Target, a putative acyl-CoA thioesterase from Pentapetalae: MARTPAAAAPNTSSEKTSSASTTTIIHKNLPPESANIVVEFFSDTATPDTSLNYNCNDFYSHLICDVLKADLVQHGRISCTVTVQPSVTNDYNGLHGGAIASIAERLAIACARTVVALDKQLFLGELSMSYLSVAAQNEVLAVDGSVVRSGRNLTVVAIEFRIKKTQKPVYLARATLYHMPASKL

Starting design, a 90-residue minibinder: MKVEEVNVIEQGNRRVYGYDVINEEKGKDYNAFVELTLNEKGRVLKIDVEYYDPNSRQFILLYSKIYKKPRSIEEAVEEGIEKLKEYLGR

This is the structural model for those sequences.
Amino acid sequence: MARTPAAAAPNTSSEKTSSASTTTIIHKNLPPESANIVVEFFSDTATPDTSLNYNCNDFYSHLICDVLKADLVQHGRISCTVTVQPSVTNDYNGLHGGAIASIAERLAIACARTVVALDKQLFLGELSMSYLSVAAQNEVLAVDGSVVRSGRNLTVVAIEFRIKKTQKPVYLARATLYHMPASKL
Amino acid sequence: MKVEEVNVIEQGNRRVYGYDVINEEKGKDYNAFVELTLNEKGRVLKIDVEYYDPNSRQFILLYSKIYKKPRSIEEAVEEGIEKLKEYLGR
């Protein structure tokens, strides 16, 4: 018996986003030092006023951060929302396979960051993807990353993409991240 | 031989302990894991003991047991550490 119950509530108001800030909830089971780093990871390319700026020097990071929003961050798990915007669709108006893999990689590193000691660098060693169906343009996905296990020098993260409204799984990923000591001064 | 806990991951009905197992006599270190499957009251139904083999890039199952009577987490972890020492210390 597994399962997240259906994601809860529908939401919110729709249109007025003038001064709306992106709000990420940080669970108390995550130490503040780790939380700060993880939050910065999701906002390090946030230039919220620049949806016009398709030619940023760090284009790839902007592209992913425009569509990937962290909703809840906790020890060993991050829950996100992805909106399939035109910028990340393929020629068939579905979420581009490369974008899916990039989202999975970014989320896997962030999840591992919530568990792995801060003095270790994280490197993606393996990423596997299962494409179960297609998320069409404008679809809203719930994307969850969960640490499966973490040891001395490796961490395994499982990632599941589901249609937020129906909870139907559309993509699955598994990542193995290796730990290395950070450089010293 | 030293067994040092590195992390504990709790997800749903699973609890996974990560260990660094150091066999100083053979000069080997292992990424090892004790995975517990819990019932709704937090008692242990199943234990799996594994390590990661970097040469094959696989997790190798050393020991697995389904308990007829659920155990406390402490009892299961103690058994898992005993099995790690038994299999990785020979």

The site centred on a target strand carrying Val147, Arg149 and Ser150, the loop from Gly151 to Asn153, and the following strand with Leu154 and Val156. The binder met it with side chains from five strands. Nothing was measured; all structures and effects on binding were computed.

## Variant 1

D20N/N31D/F33W altered the starting design, in which Asp20 formed a salt bridge with target Arg152, Asn31 hydrogen-bonded to target Arg152 and Asn153, and Phe33 lay against target Arg149 to Gly151. In silico, affinity rose, and this became the best design so far. Trp33 added contact with target Leu154 and a hydrogen bond to the Ser150 backbone, as its indole NH allows. Asp31 kept the loop hydrogen bonds and packed more extensively, while Asn20 lost the salt bridge. A closer fit around the loop may explain the gain, although no change was isolated.

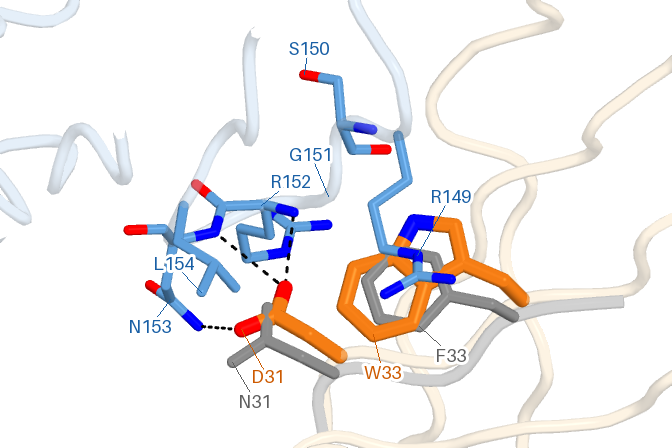
N31D/F33W beside target Arg149 to Leu154, with old side chains gray, new ones orange and target residues blue. Each close-up shows one of several predicted models, with close polar atoms joined by dashes; some don't hold up in repeat predictions, and the text doesn't count them.

## Variant 2

D31F/E35K/F59D replaced the binder's loop-binding Asp31, Glu35, which paired with target Arg149, and Phe59, which covered target Arg149, Leu154 and Val156. With these changes, predicted binding appeared greatly diminished. No reliable pose emerged; lost hydrogen bonds, a lysine facing arginine and a charge on a hydrophobic patch could all have contributed.

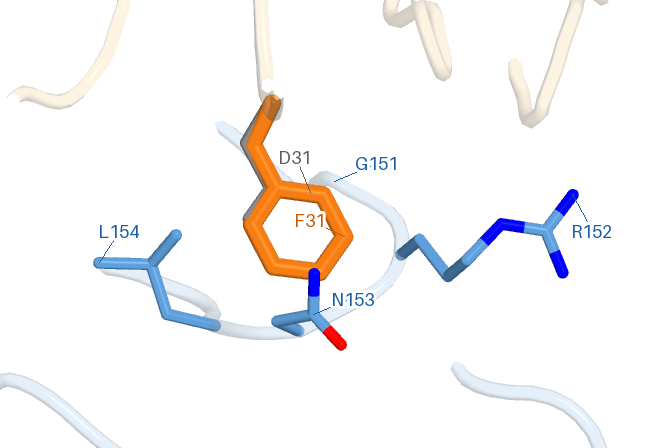
D31F, overlaid on the earlier pose, beside target Gly151 to Leu154.

## Variant 3

W33R/F59Q replaced two binder aromatics that both rested on target Arg149 and Leu154. The variant was predicted to bind far less avidly than the best design so far. Its placement was uncertain, but polar side chains probably made poor substitutes for the rings, and Arg33 may have repelled target Arg149.

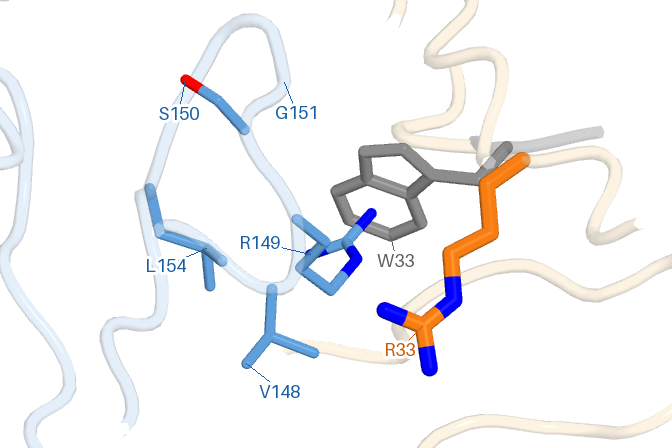
W33R beside target Val148 to Gly151 and Leu154.

## Variant 4

D31Y/E50N removed two binder carboxylates: Asp31 at the target loop, and Glu50, which formed a salt bridge with target Arg149. Computed binding fell sharply relative to the best design so far. New contacts could not be assigned, but tyrosine was plausibly too large to reproduce the aspartate's close hydrogen bonds.

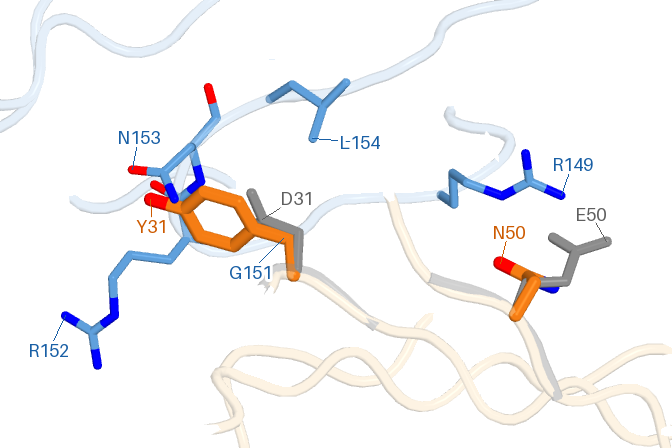
D31Y/E50N, overlaid on the earlier pose, beside target Arg149 and Gly151 to Leu154.

## Variant 5

E50D/R57K conserved the charges of binder Glu50, paired with target Arg149, and Arg57, which grazed target Glu126 and Tyr178. Predicted binding was about the same as for the best design so far. Asp50 kept the salt bridge and Lys57 remained peripheral, consistent with a little-changed interface.

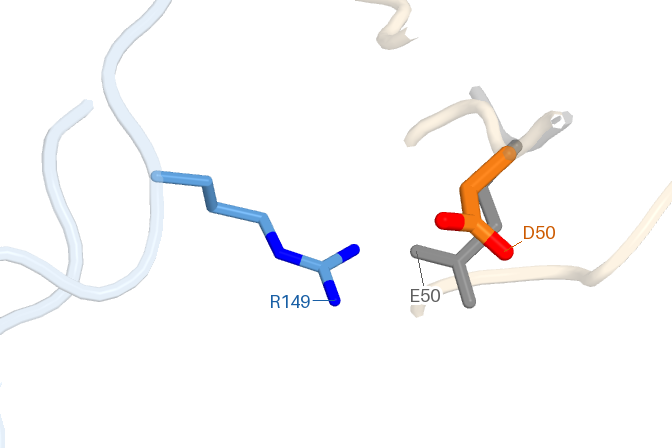
E50D beside target Arg149.

## Variant 6

N7L/W33F/E50F altered binder Asn7 and Trp33, both hydrogen-bonded to target Ser150, and Glu50, a partner of target Arg149. The modelled effect was to weaken binding greatly. No dependable pose was found. None of the new side chains can hydrogen-bond, so losing several polar contacts together was a likely cause.

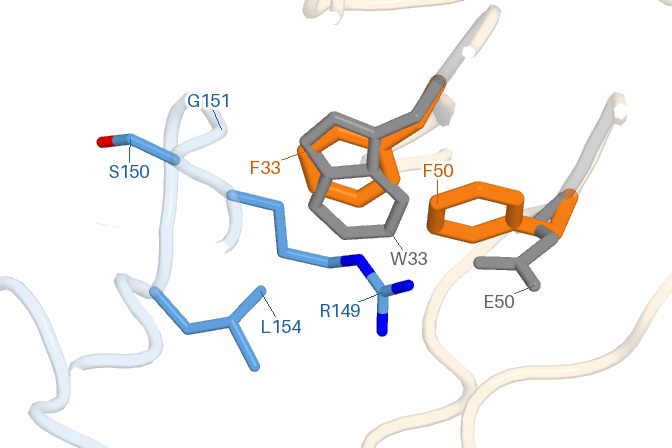
W33F/E50F, overlaid on the earlier pose, beside target Arg149 to Gly151 and Leu154.

## Variant 7

D31N/R57E restored the binder's original asparagine at the target loop and reversed the charge of Arg57, which lay near target Glu126. In silico, the pair lowered affinity. Asn31 retained the hydrogen bonds but packed less against the loop, and Glu57 brought a like charge close to target Glu126. Either could account for the decline.

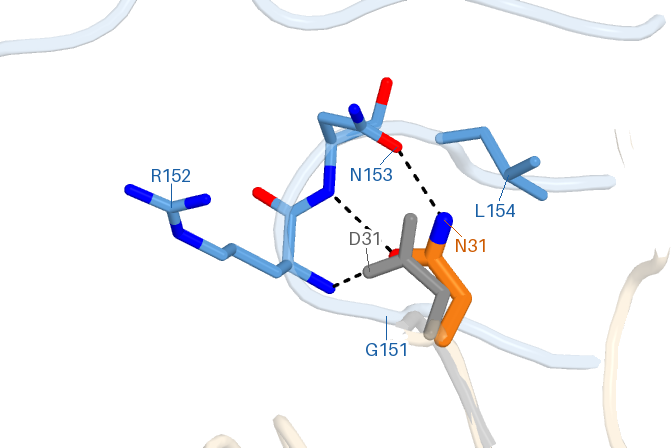
D31N beside target Gly151 to Leu154.

## Variant 8

I9F/D31L/E50D changed binder Ile9, seated against target Val115 and Val147, along with Asp31 at the loop and Glu50 at target Arg149. In their presence, modelled binding appeared much weaker, and the binder could not be placed reliably. Since Asp50 had been tolerated in variant 5, suspicion fell on the bulk of Phe9 and on the nonpolar Leu31.

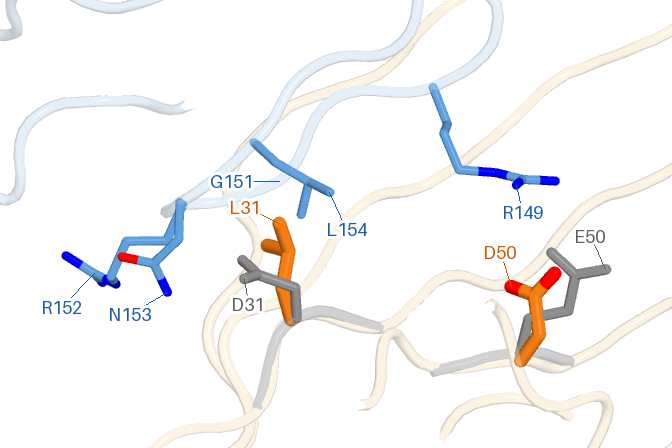
D31L/E50D, overlaid on the earlier pose, beside target Arg149 and Gly151 to Leu154.

## Variant 9

I9Y/W33F replaced binder Ile9, on the two target valines, and Trp33, which spanned target Arg149 to Gly151 and Leu154. The variant was expected to bind far less avidly than the best design so far. Tyr9 hydrogen-bonded to the target backbone from Val148 to Ser150 but left Val115, while Phe33 lost Leu154 and the Ser150 hydrogen bond. Binder Asn7 and Phe59 also lost packing. The new hydrogen bonds apparently did not repay these losses.

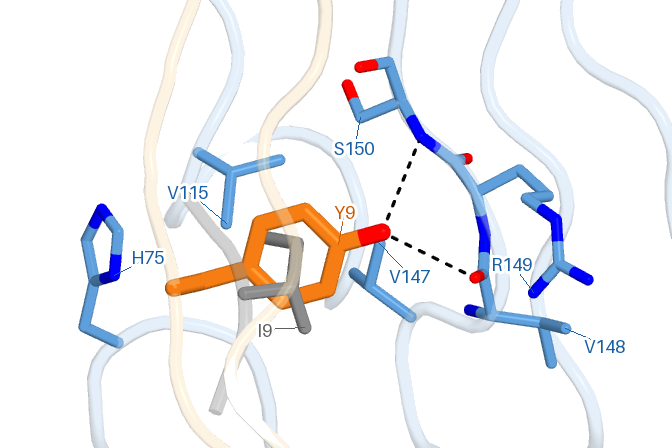
I9Y beside target His75, Val115 and Val147 to Ser150.

## Variant 10

N7T/E50A changed binder Asn7, which touched target Val115 and hydrogen-bonded to Ser150, and Glu50, paired with target Arg149. Computed binding stayed roughly level with the best design so far. Thr7 kept the bond to the Ser150 backbone, whereas Ala50 hardly reached Arg149. That salt bridge thus seemed dispensable, perhaps because binder Glu35 supplied another.

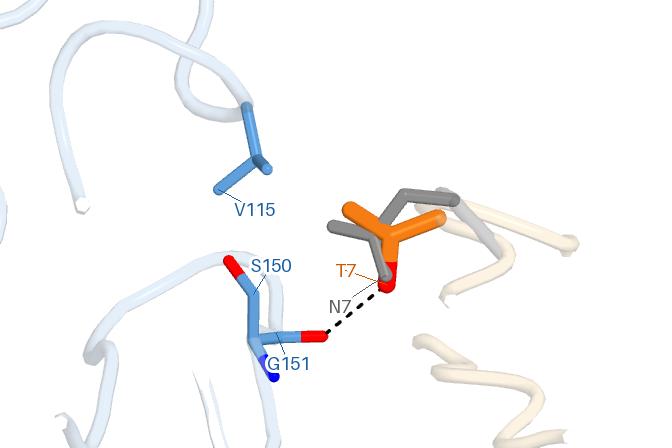
N7T beside target Val115, Ser150 and Gly151.

## Variant 11

E4Q/Q11E/F59M altered binder Glu4, paired with target Arg152; Gln11, hydrogen-bonded to the target backbone at Gly76 and Val147; and Phe59, on the hydrophobic patch. The prediction was for looser binding than the best design so far. Glu11 instead engaged target Arg77 and Ser146, Gln4 made no stable contact, and Met59 touched only Arg149. Binder Asp31 also lost contact with target Leu154. The losses presumably outweighed the new polar contacts.

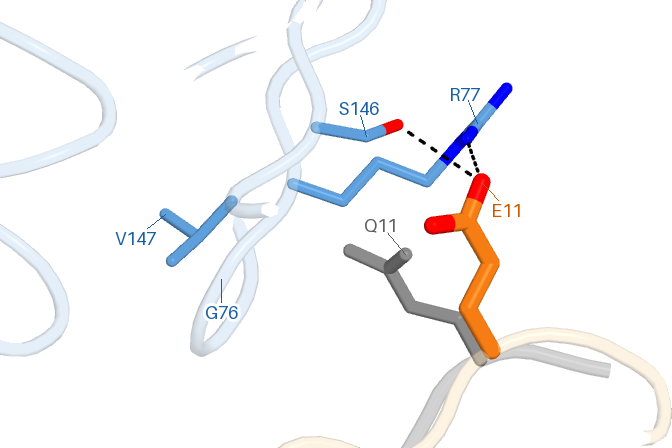
Q11E beside target Gly76, Arg77, Ser146 and Val147.

## Variant 12

N7T/V8H/N20Y changed binder Asn7 at target Ser150, Val8, which skimmed target His75, and Asn20, which leaned on target Arg152. The modelled effect was to leave binding much as it was. Thr7 kept the packing and backbone hydrogen bond, though not the bond to the serine side chain. His8 and Tyr20 reproduced the earlier contacts, suggesting tolerant positions.

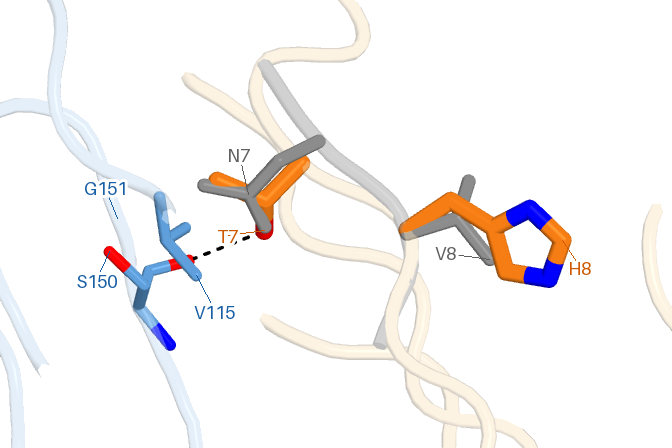
N7T/V8H beside target Val115, Ser150 and Gly151.

## Variant 13

D31N/E35F/Y52G replaced binder Asp31 at the loop, Glu35 at target Arg149, and Tyr52, which contacted target Leu154 and hydrogen-bonded to Tyr178. In silico, affinity dropped. Asn31 kept its hydrogen bonds without the packing, Phe35 lay against Arg149 without pairing its charge, and Gly52 made no lasting contact. Reduced cover of Leu154 and the lost polar contacts were all plausible causes.

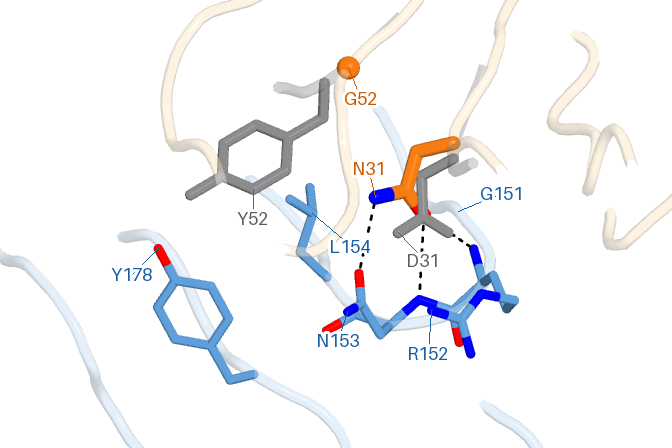
D31N/Y52G beside target Gly151 to Leu154 and Tyr178.

## Variant 14

R14E/F59V changed binder Arg14, in marginal contact with target Val148, and Phe59, on target Arg149, Leu154 and Val156. With this pair, predicted binding appeared diminished. Glu14 had no persistent partner and Val59 reached only Arg149, although binder Asp31 gained contact with target Arg152. Valine was probably too small to cover the patch, but its effect was not separated from the charge reversal.

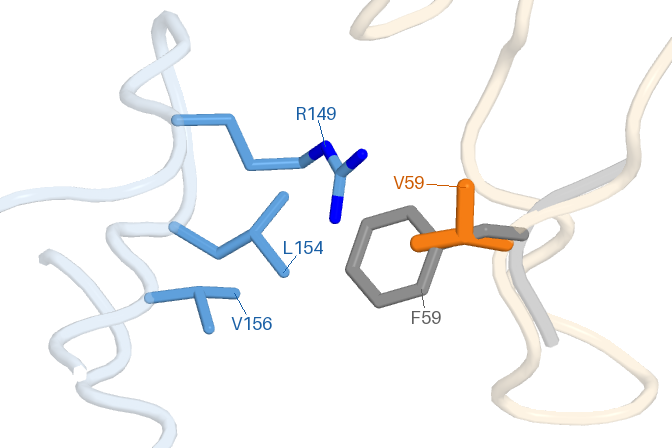
F59V beside target Arg149, Leu154 and Val156.

## Variant 15

D29E/I66K altered binder Asp29, which just reached target Arg152, and Ile66, which had no regular target contact. The variant was predicted to bind more avidly and became the best design so far. Glu29 still only brushed Arg152, and Lys66 gained no partner, so the contacts did not explain the improvement.

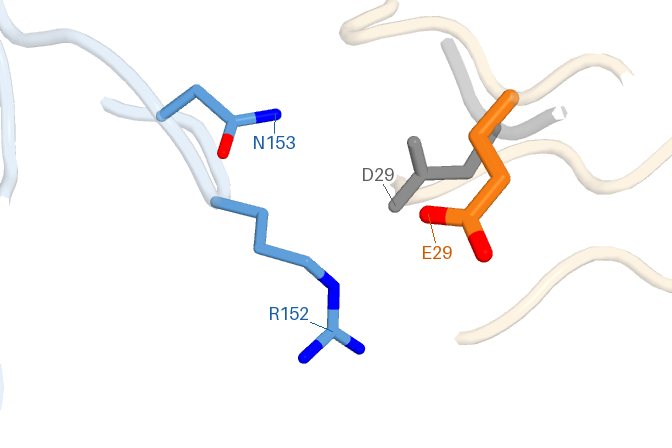
D29E beside target Arg152 and Asn153.

## Variant 16

V6L/N7T changed binder Val6, against target Gly151 and Arg152, and Asn7, hydrogen-bonded to target Ser150. Computed binding went down relative to the best design so far. Leu6 kept the loop contacts, but Thr7 lost the hydrogen bonds and scarcely met Ser150. Threonine had kept the backbone bond in variants 10 and 12, so its larger neighbour may have displaced it here.

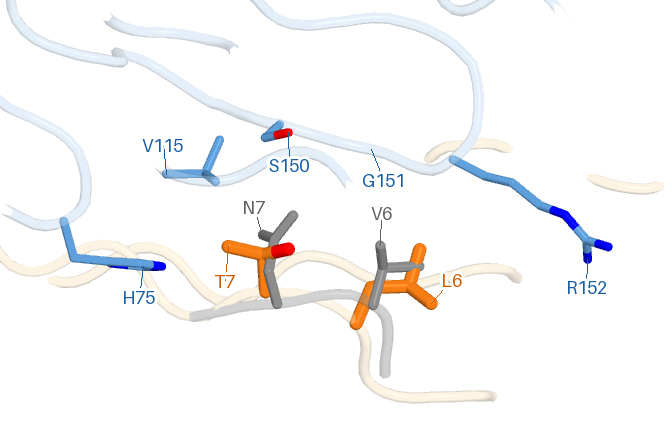
V6L/N7T beside target His75, Val115 and Ser150 to Arg152.

## Variant 17

E50D/R57K was repeated on the updated design, where Glu50 paired with target Arg149 and Arg57 lightly touched target Glu126. Predicted binding was essentially indistinguishable from the best design so far. Asp50 kept its salt bridge and Lys57 formed one with Glu126, suggesting that an extra ion pair at this edge was worth little.

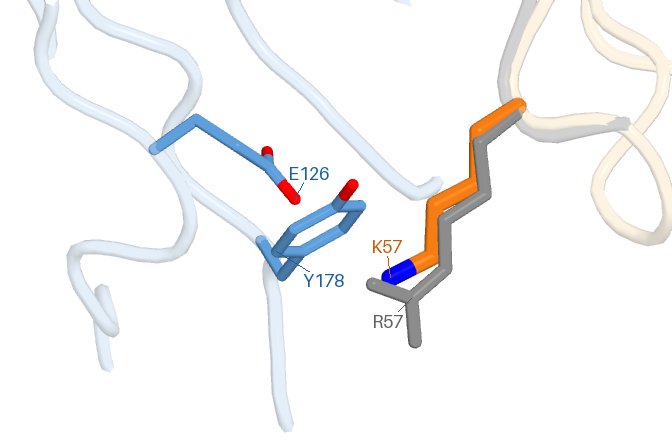
R57K beside target Glu126 and Tyr178.

## Variant 18

R14S/E50D replaced binder Arg14, by then without a stable target contact, and Glu50, paired with target Arg149. The modelled effect was to strengthen binding, and both changes were kept. Asp50 held the salt bridge, Ser14 found no partner, and binder Val16 now met Arg149. Binder Asn7 lost its bond to the target Ser150 side chain, and Phe59 its contact with Leu154. Because E50D had twice been neutral alongside R57K, R14S was the likelier contributor, though unproven. It removed a positive charge that had lain near target Arg149 in the starting design.

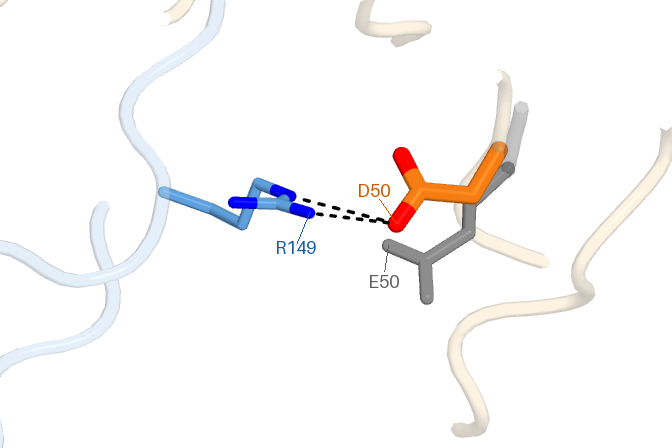
E50D beside target Arg149.

## The final design

Variant 18 was the best overall, carrying R14S/D20N/D29E/N31D/F33W/E50D/I66K. It was predicted to bind far better than the starting design, with a confidently modelled interface in which binder Glu29 and Arg57 formed salt bridges with target Arg152 and Glu126, respectively.

Final sequence: MKVEEVNVIEQGNSRVYGYNVINEEKGKEYDAWVELTLNEKGRVLKIDVDYYDPNSRQFILLYSKKYKKPRSIEEAVEEGIEKLKEYLGR

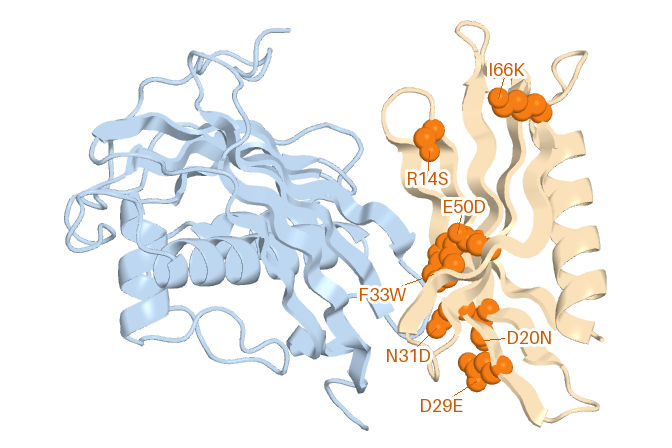
The final complex, with the target pale blue, the binder pale orange and side chains that differ from the start as orange spheres.

## What the target wants from a binder

The predictions favored a binder that hydrogen-bonds to the target backbone around Ser150 to Asn153 and covers Arg149, Leu154 and Val156 with aromatic rings. On the binder, this meant a short polar residue at position 31, preferably aspartate, together with Trp33, Tyr52 and Phe59. Ile9 suited the target's Val115 and Val147, and binder Asn7 and Gln11 supplied further backbone hydrogen bonds. Acids at binder positions 35 and 50 complemented target Arg149, although alanine was tolerated at 50, and the best design had a small neutral residue at 14.

The predictions disfavored variants with bulky or hydrophobic residues at binder position 31, aromatics at 9, replacements for Trp33 or non-aromatic residues at 59, as well as those placing like charges opposite target Arg149 or Glu126. Every variant combined several changes, so each positional preference remains an inference.